Designing a nanobody against a bacterial ACT domain-containing protein

Target sequence: MAIRTALTLRLENTLGALDRVCQALARENANIIGMSLEGTGVLLLVADNPVHVAGLLRNRDYIVEEREVLYVTVSNGPGGVSAAARLLSQAGVNIEYAFATAGSEQEMAALVVVVEDAQRAAAAAGM

Starting nanobody: QVQLQESGGGLVQAGGSLRLSCKASGITSSIHITTWYRQAPGKERELVALIWSSGLKGTVDSVKGRFTISRDNVQNTVYLEMNNLKPEDTAVYYCNAVGRRRGAEYWGQGTQVTVSS

In silico complex, binder last:
Amino acid sequence: MAIRTALTLRLENTLGALDRVCQALARENANIIGMSLEGTGVLLLVADNPVHVAGLLRNRDYIVEEREVLYVTVSNGPGGVSAAARLLSQAGVNIEYAFATAGSEQEMAALVVVVEDAQRAAAAAGM
Amino acid sequence: QVQLQESGGGLVQAGGSLRLSCKASGITSSIHITTWYRQAPGKERELVALIWSSGLKGTVDSVKGRFTISRDNVQNTVYLEMNNLKPEDTAVYYCNAVGRRRGAEYWGQGTQVTVSS
């Protein structure tokens, strides 16, 4: 389990606005390893180089917040996610929301867990 | 569990200034983002400015340099200071808050801003 910087921004007109962000990311060859879009228009991005991605989005006048999240590497098999969920549950971590990333050819996947205080949550889980 | 109340709208001449207020009540510590939107008659609602709970803030390009968003944590109030107003700024201005919990979104009733030439 690690702490990673995620990028958050608020989109207008969800469909068209997401397409514009994705086109900007593609043009700059940005590597996004996780993405979540809420119905409110809040977009959360996990990138392997968050400083670079934040810069290119800000150059396009997006208002980008950097936010710490938990990044839990799990086996890409039936028991991996449940093991991570059990660890967080036993530590009493209050999860705002979570999502998984997986590659079809990878043995590992990641669970991105959004919490109020990632530093405190990691400490509670013994990280 | 959050209520928002806008104030400060009205009629102003072009070049003038207004300050909008969005006072939050309830469990205001749950607010992650406060956003000002506006909607002119017959147009889609558009984002104008936002401020994150971290204090990071900004405006859209069309109002950059004229509008400023700020927050008073003691009063639980978010302000939109609007300077050098133009007739195209005429709209109903809405305060919006998004909470940390997924799906938590709150709206004010809106305040009319009318800029005469």
């Amino acid at each position: 389990m690690a702490i990673r910087t995620a990028l958050t921004l608020r989109l207008e007109n969800t469909l068209g606005a997401l397409d514009r962000v994705c086109q900007a990311l593609a043009r700059e060859n940005a590597n996004i390893i996780g993405m979540s879009l809420e119905g409110t228009g809040v977009l959360l991005l996990v990138a392997d180089n968050p400083v670079h991605v934040a810069g290119l989005l800000r150059n396009r006048d997006y208002i980008v917040e950097e936010r710490e999240v938990l990044y839990v590497t799990v086996s890409n098999g039936p028991g991996g996610v449940s093991a991570a969920a059990r660890l967080l549950s036993q530590a009493g971590v209050n999860i705002e929301y979570a999502f998984a990333t997986a590659g079809s050819e990878q043995e590992m996947a990641a669970l991105v867990v959004v919490v109020e205080d990632a530093q405190r949550a990691a400490a509670a889980a013994g990280m | 569990q959050v209520q928002l109340q806008e104030s400060g709208g009205g009629l102003v001449q072009a070049g003038g200034s207004l300050r909008l207020s969005c006072k939050a009540s309830g469990i205001t510590s749950s607010i992650h983002i406060t956003t000002w939107y506006r909607q002119a008659p017959g147009k889609e609602r558009e984002l104008v400015a936002l401020i994150w709970s971290s204090g990071l803030k900004g405006t859209v390009d069309s109002v950059k340099g004229r509008f400023t968003i700020s927050r008073d944590n003691v009063q639980n109030t978010v302000y939109l200071e609007m300077n050098n107003l133009k007739p195209e700024d005429t709209a109903v201005y809405y305060c919006n808050a998004v909470g940390r919990r997924r799906g938590a979104e709150y709206w004010g009733q809106g305040t009319q801003v009318t800029v005469s030439s």

The site on this ACT domain-containing protein consists of strands and adjoining loops. Target Arg10 takes hydrogen bonds from nanobody Thr35, Tyr37 and Asn96 and a salt bridge from nanobody Glu105. Target Glu65 is met by nanobody His32, Trp52, Ser54 and Leu56, while CDR3 reaches target Thr40, Arg67 and Glu96.

All structures and binding effects here are computed, and none is measured. Numbering runs sequentially along each chain, without an antibody scheme. From here on, residues belong to the nanobody unless labelled as the target's. Each variant is built on and compared with the baseline, the best design so far.

1. The pair p.Gly99Leu and p.Gly103Arg in CDR3 leaves predicted binding about the same, so the starting design remains the baseline. Position 99 has no lasting target contact either way. Arg103 forms a salt bridge with target Glu38, which the glycine only grazes, but it also sits near target Arg67, and His32 loses its hydrogen bond to target Glu65. The gains and costs may cancel.

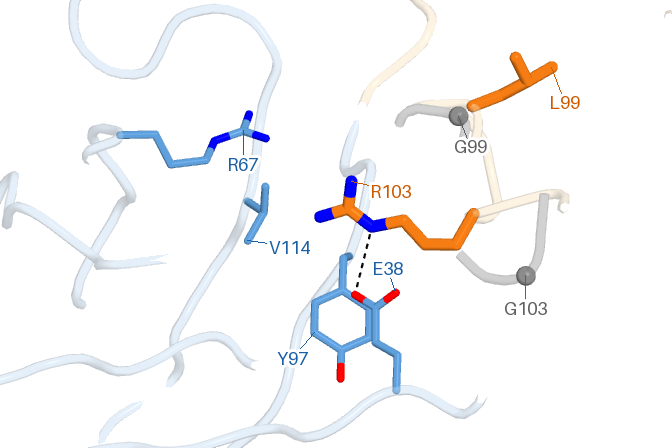
The mutations p.Gly103Arg and p.Gly99Leu, with old side chains gray, new ones orange, and target Glu38, Arg67, Tyr97 and Val114 blue. The close-ups each come from a single predicted structure, whose polar contacts are dashed; the text counts only contacts that most of the models share.

2. Combining p.Thr35Leu in CDR1 with p.Ser54Asn in CDR2 is strongly disfavored by the calculation. In the baseline, Thr35 hydrogen-bonds to target Arg10 and Ser54 to target Glu65. The variant has no reliable docked position, so its contacts are unknown. Leucine cannot supply threonine's hydroxyl, but either mutation could be responsible.

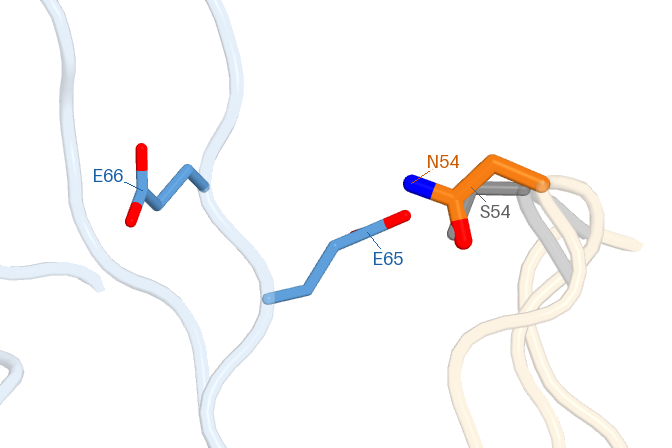
The mutation p.Ser54Asn, laid onto the baseline pose beside target Glu65 and Glu66.

3. With p.Ile33Val in CDR1 and p.Asn96His in CDR3, the nanobody is predicted to bind far more weakly. Ile33 only brushes target Arg10 and Val42, whereas Asn96 hydrogen-bonds to that arginine. A bulkier histidine may fit poorly there, though the variant cannot be placed well enough to check.

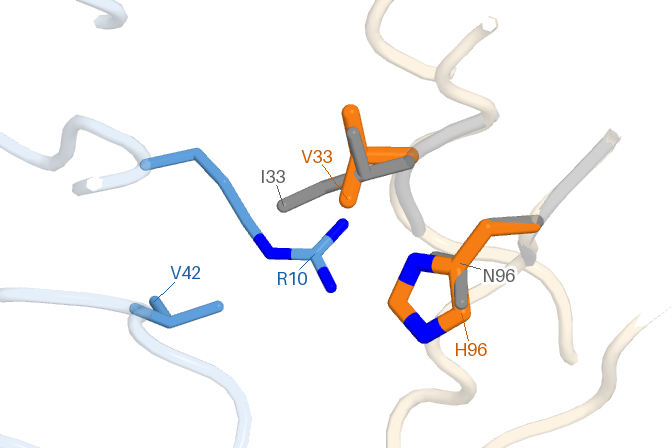
The mutations p.Asn96His and p.Ile33Val, overlaid on the baseline pose with target Arg10 and Val42.

4. The CDR2 mutations p.Leu56Thr and p.Lys57Asn are favored by the calculation, and both enter the baseline. Leu56 rests against target Glu65, while the smaller threonine only skims target Val64 and Glu65. Position 57 stays at the edge of target Ile63. Elsewhere, Ile33 now settles against target Arg10, so the benefit may be indirect; the local contacts do not explain it.

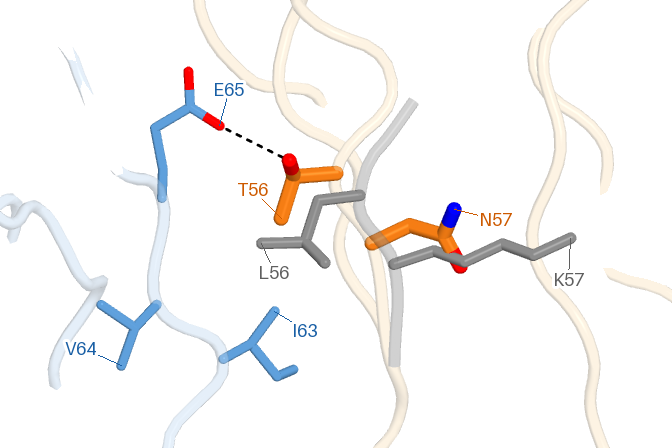
The mutations p.Leu56Thr and p.Lys57Asn near target Ile63, Val64 and Glu65.

5. With p.Thr28Val in CDR1 and p.Thr56Val in CDR2, the modelled interaction gets stronger, and both are carried forward. Neither residue at position 28 holds a target contact. Val56 trades a hydroxyl for a methyl and lightly touches target Ile63 and Val64, which plausibly suits these nonpolar neighbors. Trp52 also gains a hydrogen bond to the backbone of target Ile63, and Ser54 closes against target Glu65. The two mutations' contributions cannot be separated.

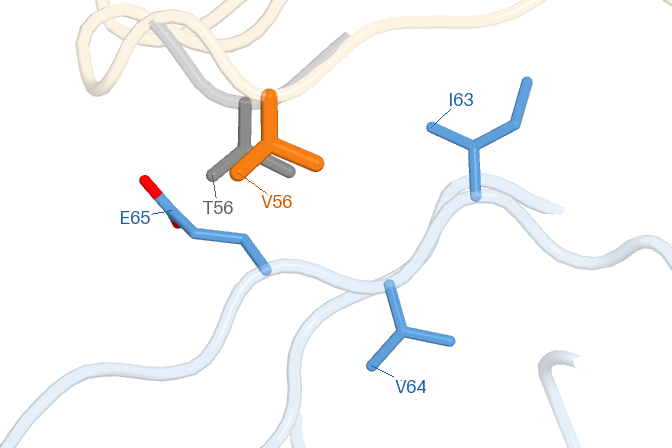
The mutation p.Thr56Val beside target Ile63, Val64 and Glu65.

6. The predicted effect of p.Ile33His alone is negative. Histidine replaces isoleucine's packing against target Arg10 with a hydrogen bond, and Leu50 gains contact with that arginine. However, Tyr37 stops packing on it, Leu47 leaves target Glu12, and Arg101 loses a hydrogen bond to the backbone of target Ile95. The new polar contact seems to come at the expense of the surrounding fit.

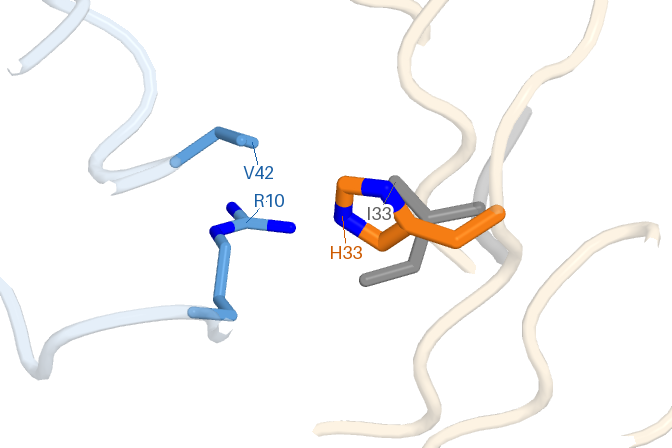
The mutation p.Ile33His with target Arg10 and Val42.

7. Together, p.His32Phe in CDR1 and p.Arg102Lys in CDR3 are predicted to diminish binding. Phenylalanine leans on target Arg67 but cannot keep histidine's hydrogen bond to target Glu65. Arg102 hydrogen-bonds to target Ser36 and lies against target Glu38 and Tyr97, whereas lysine finds no stable partner. Keeping the charge apparently does not reproduce arginine's flat guanidinium group, though either loss could matter.

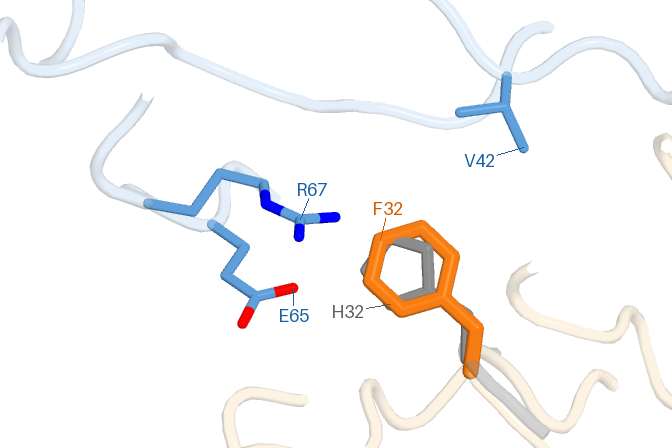
The mutation p.His32Phe among target Val42, Glu65 and Arg67.

8. The variant carrying p.Ile33Thr and p.Ser54Asp is predicted to bind much more weakly. The baseline has Ile33 against target Arg10 and Ser54 hydrogen-bonded to target Glu65, and the variant gives no trustworthy complex to compare. Aspartate would put a negative charge beside that glutamate and threonine would shrink a nonpolar contact, so both are plausible causes.

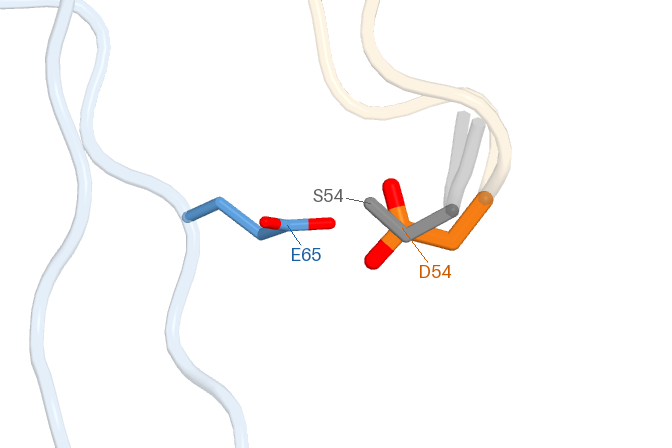
The mutation p.Ser54Asp, placed on the baseline pose next to target Glu65.

9. Introducing p.Leu50Val in CDR2 with p.Arg102Thr makes the modelled interaction weaker. Valine keeps leucine's contact with target Ile63. Thr102 still reaches target Glu38, but not target Ser36 or Tyr97. His32 switches its hydrogen bond from target Glu65 to target Arg67, and Ile33 and Tyr37 lose their packing on target Arg10. New contacts from Ile33 to target Val42 and Leu47 to target Arg10 apparently fail to compensate.

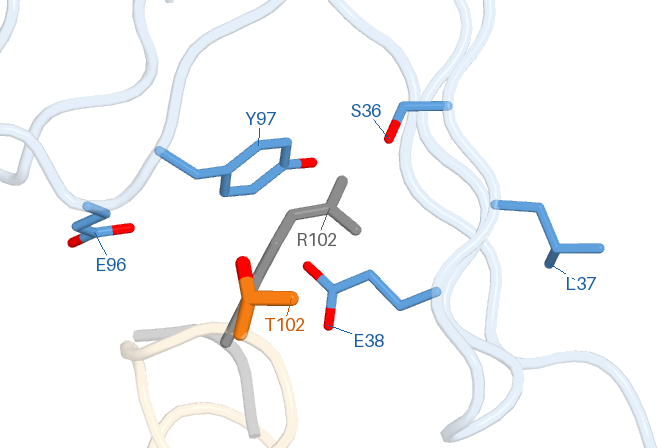
The mutation p.Arg102Thr with target Ser36, Glu38 and Tyr97.

10. For p.Ile33Trp with the CDR3 mutation p.Arg100Lys, the predicted effect is strongly negative. In the baseline, Ile33 lies against target Arg10, and Arg100 against target Glu96 near target Arg67. The variant's placement is too uncertain to read. Tryptophan may crowd target Arg10, while lysine would retain a positive charge near target Arg67.

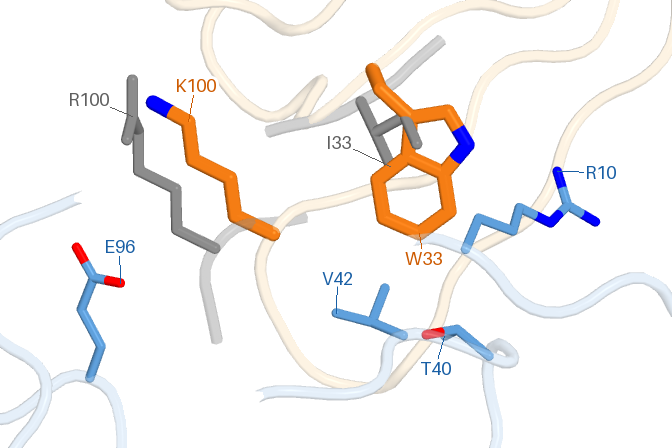
The mutations p.Ile33Trp and p.Arg100Lys with target Arg10, Thr40, Val42 and Glu96.

11. On its own, p.Arg100Leu is predicted to boost binding, and it joins the baseline. Leucine preserves the contact with target Glu96 and packs against target Arg67, where arginine brings a like charge. The likely gain is that repulsion gives way to nonpolar contact, since even charged side chains offer methylene groups to pack on. Arg101 loses its hydrogen bond to the backbone of target Ile95, apparently an affordable cost.

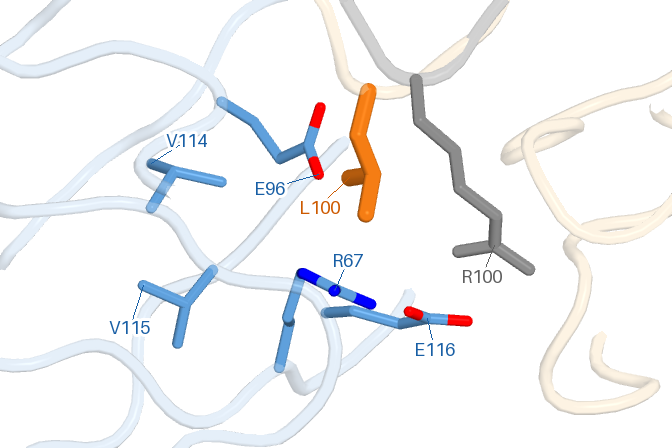
The mutation p.Arg100Leu near target Arg67, Glu96 and Val114.

12. The calculation disfavors p.Ser53Pro in CDR2. Serine and proline both make only glancing contact with target Glu65, but His32 loses its hydrogen bond to that glutamate and Ser54 its packing against it. Proline's constrained backbone may shift neighbors that do more at the interface than position 53 itself.

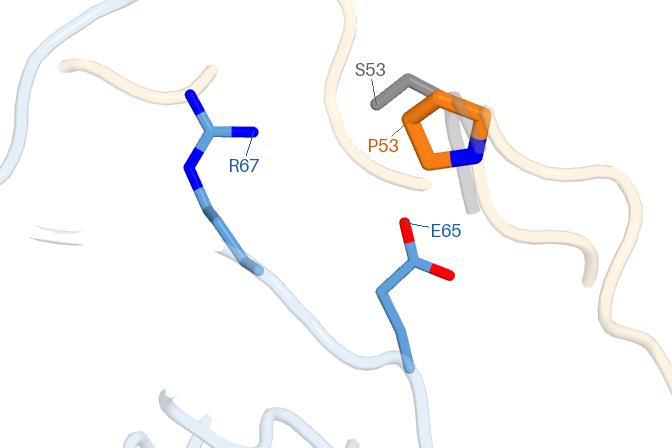
The mutation p.Ser53Pro beside target Glu65 and Arg67.

13. Pairing p.Trp52Arg in CDR2 with p.Arg101Asn in CDR3 is predicted to diminish binding sharply. Trp52 covers target Thr8, Leu9 and Glu65 and hydrogen-bonds to the backbone of target Ile63, while Arg101 scarcely reaches target Glu96. Losing the broad indole ring is the likelier cause, but no dependable pose emerges to confirm it.

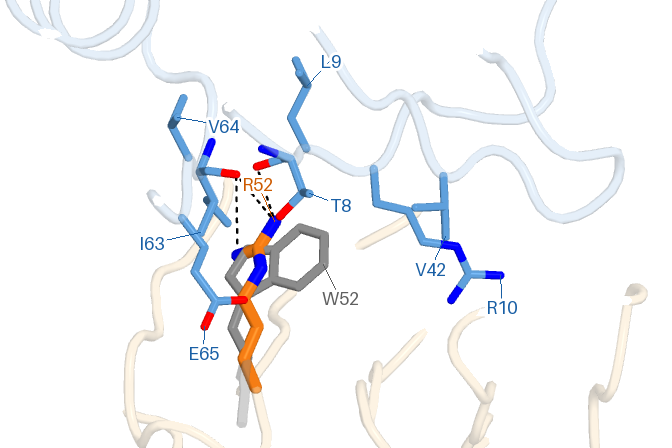
The mutation p.Trp52Arg with target Thr8, Leu9, Ile63 and Glu65.

14. With p.Trp52Lys and p.Leu100Tyr, the modelled interaction gets far weaker. Lysine hydrogen-bonds to the side chain and backbone of target Thr8 and still meets target Glu65, but gives up tryptophan's contacts with target Leu9 and Ile63. Tyr100 keeps target Glu96 and loses target Arg67, and Arg102's bond to target Ser36 also goes. New hydrogen bonds seem a poor exchange for the lost fit.

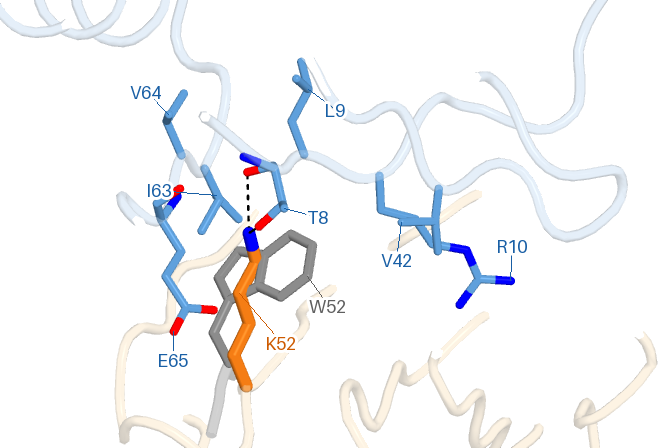
The mutation p.Trp52Lys with target Thr8, Leu9, Ile63 and Glu65.

15. The combination of p.Val56Trp and p.Arg102Tyr is heavily disfavored by the calculation. Tryptophan spreads over target Arg58, Glu65 and Glu66, a far wider reach than valine's. Tyr102, however, holds no target contact, forfeiting arginine's grip on target Ser36 and Tyr97, and Leu47 parts from target Glu12. The added bulk at position 56 either fails to offset these losses or adds to them.

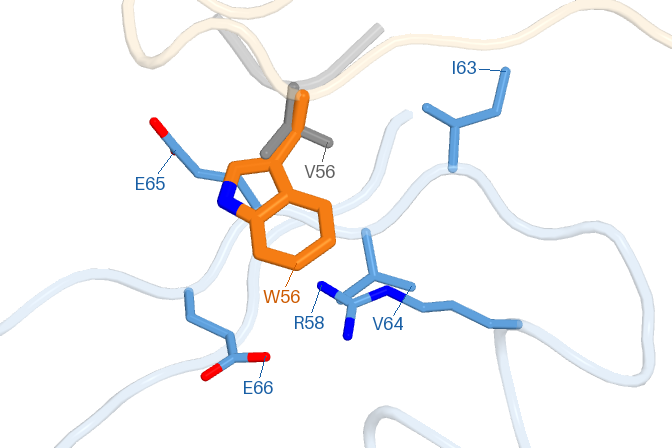
The mutation p.Val56Trp near target Arg58, Glu65 and Glu66.

16. A nanobody with p.Val98Ile and p.Leu100Phe in CDR3 is predicted to bind far more weakly. Ile98 keeps valine's contact with target Thr40 and extends to target Arg10, which Ile33 no longer packs on. Phe100 only grazes target Arg67 and Glu96, where leucine sits snugly. Crowding at position 98 and a poorly fitting ring at position 100 are both possible.

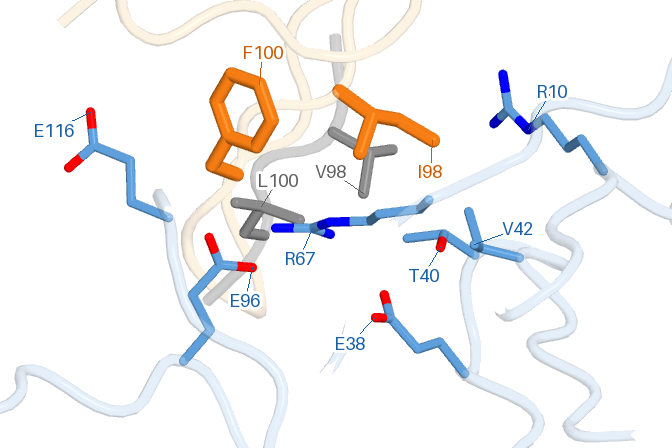
The mutations p.Leu100Phe and p.Val98Ile with target Arg10, Thr40, Arg67 and Glu96.

17. The single mutation p.Leu100Trp has a negative predicted effect. Like leucine, tryptophan lies against target Arg67 and Glu96. Yet His32 loses its hydrogen bond to target Glu65, and Arg102 lets go of target Ser36 and Tyr97. This suggests that the large ring fits only by disturbing other parts of the interface.

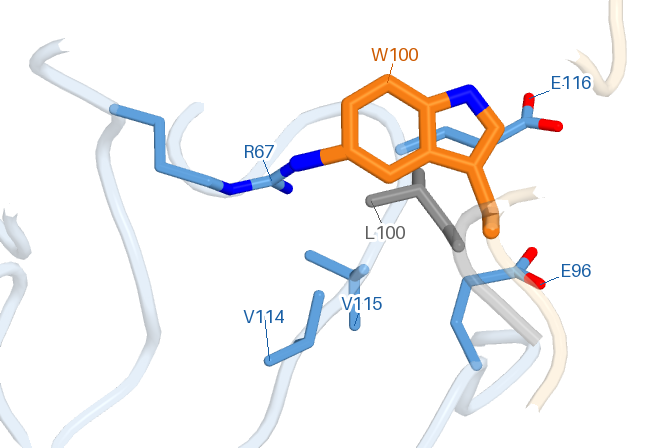
The mutation p.Leu100Trp near target Arg67, Glu96 and Val114.

18. By itself, p.Asn96Ser is predicted to diminish binding greatly. Asparagine hydrogen-bonds to target Arg10, which the shorter serine hardly reaches. Leu47 also loses target Glu12 and Arg102 its bond to target Ser36, although His32 gains one to target Arg67. Position 96 appears to need a particular reach as well as polarity.

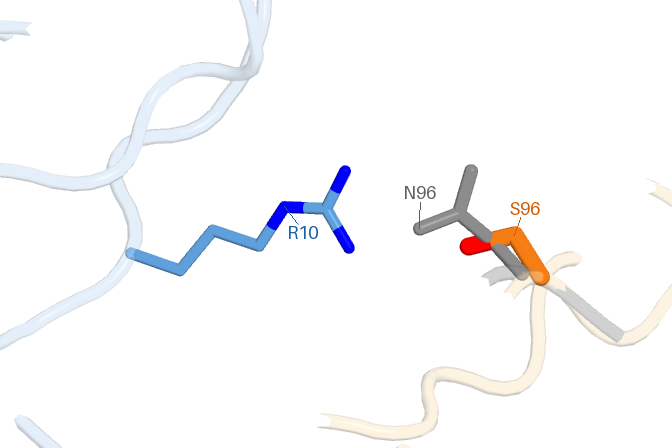
The mutation p.Asn96Ser beside target Arg10.

The best design overall is variant 11, which is predicted to bind much more tightly than the start. Relative to the starting sequence, it carries p.Thr28Val, p.Leu56Val, p.Lys57Asn and p.Arg100Leu.

Final nanobody: QVQLQESGGGLVQAGGSLRLSCKASGIVSSIHITTWYRQAPGKERELVALIWSSGVNGTVDSVKGRFTISRDNVQNTVYLEMNNLKPEDTAVYYCNAVGLRRGAEYWGQGTQVTVSS

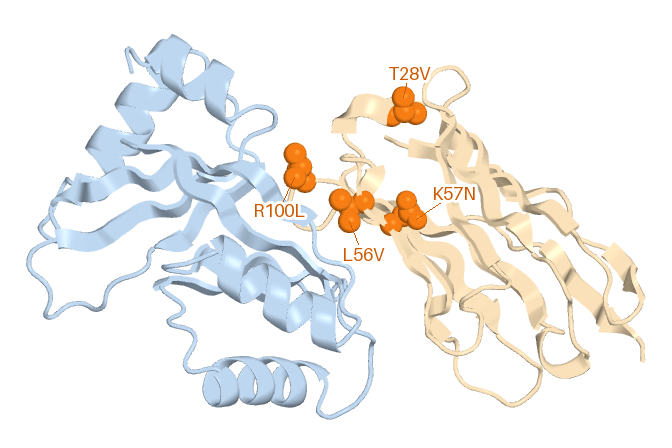
The final complex, with the target pale blue, the nanobody pale orange and side chains that differ from the start as orange spheres.

Against this target, the predictions favor surrounding target Arg10 with hydrogen bonds from Thr35, Tyr37 and Asn96, a salt bridge from Glu105 and nonpolar packing from Ile33. Around target Glu65, they favor polar His32 and Ser54 alongside the broad ring of Trp52. In CDR3, they favor a medium aliphatic side chain at position 100, beside target Arg67, and arginine at position 102, reaching target Ser36 and Tyr97. A compact valine appears to suit position 56. Single mutations support the preferences at positions 33, 96 and 100, while the others rest on paired mutations or modelled contacts.

The predictions argue against positive charge or aromatic bulk at position 100, proline at 53, a shorter side chain at 96 and, less certainly, an acid at 54 or replacing Trp52 or Arg102. They also disfavor gaining a new contact at the cost of established ones elsewhere.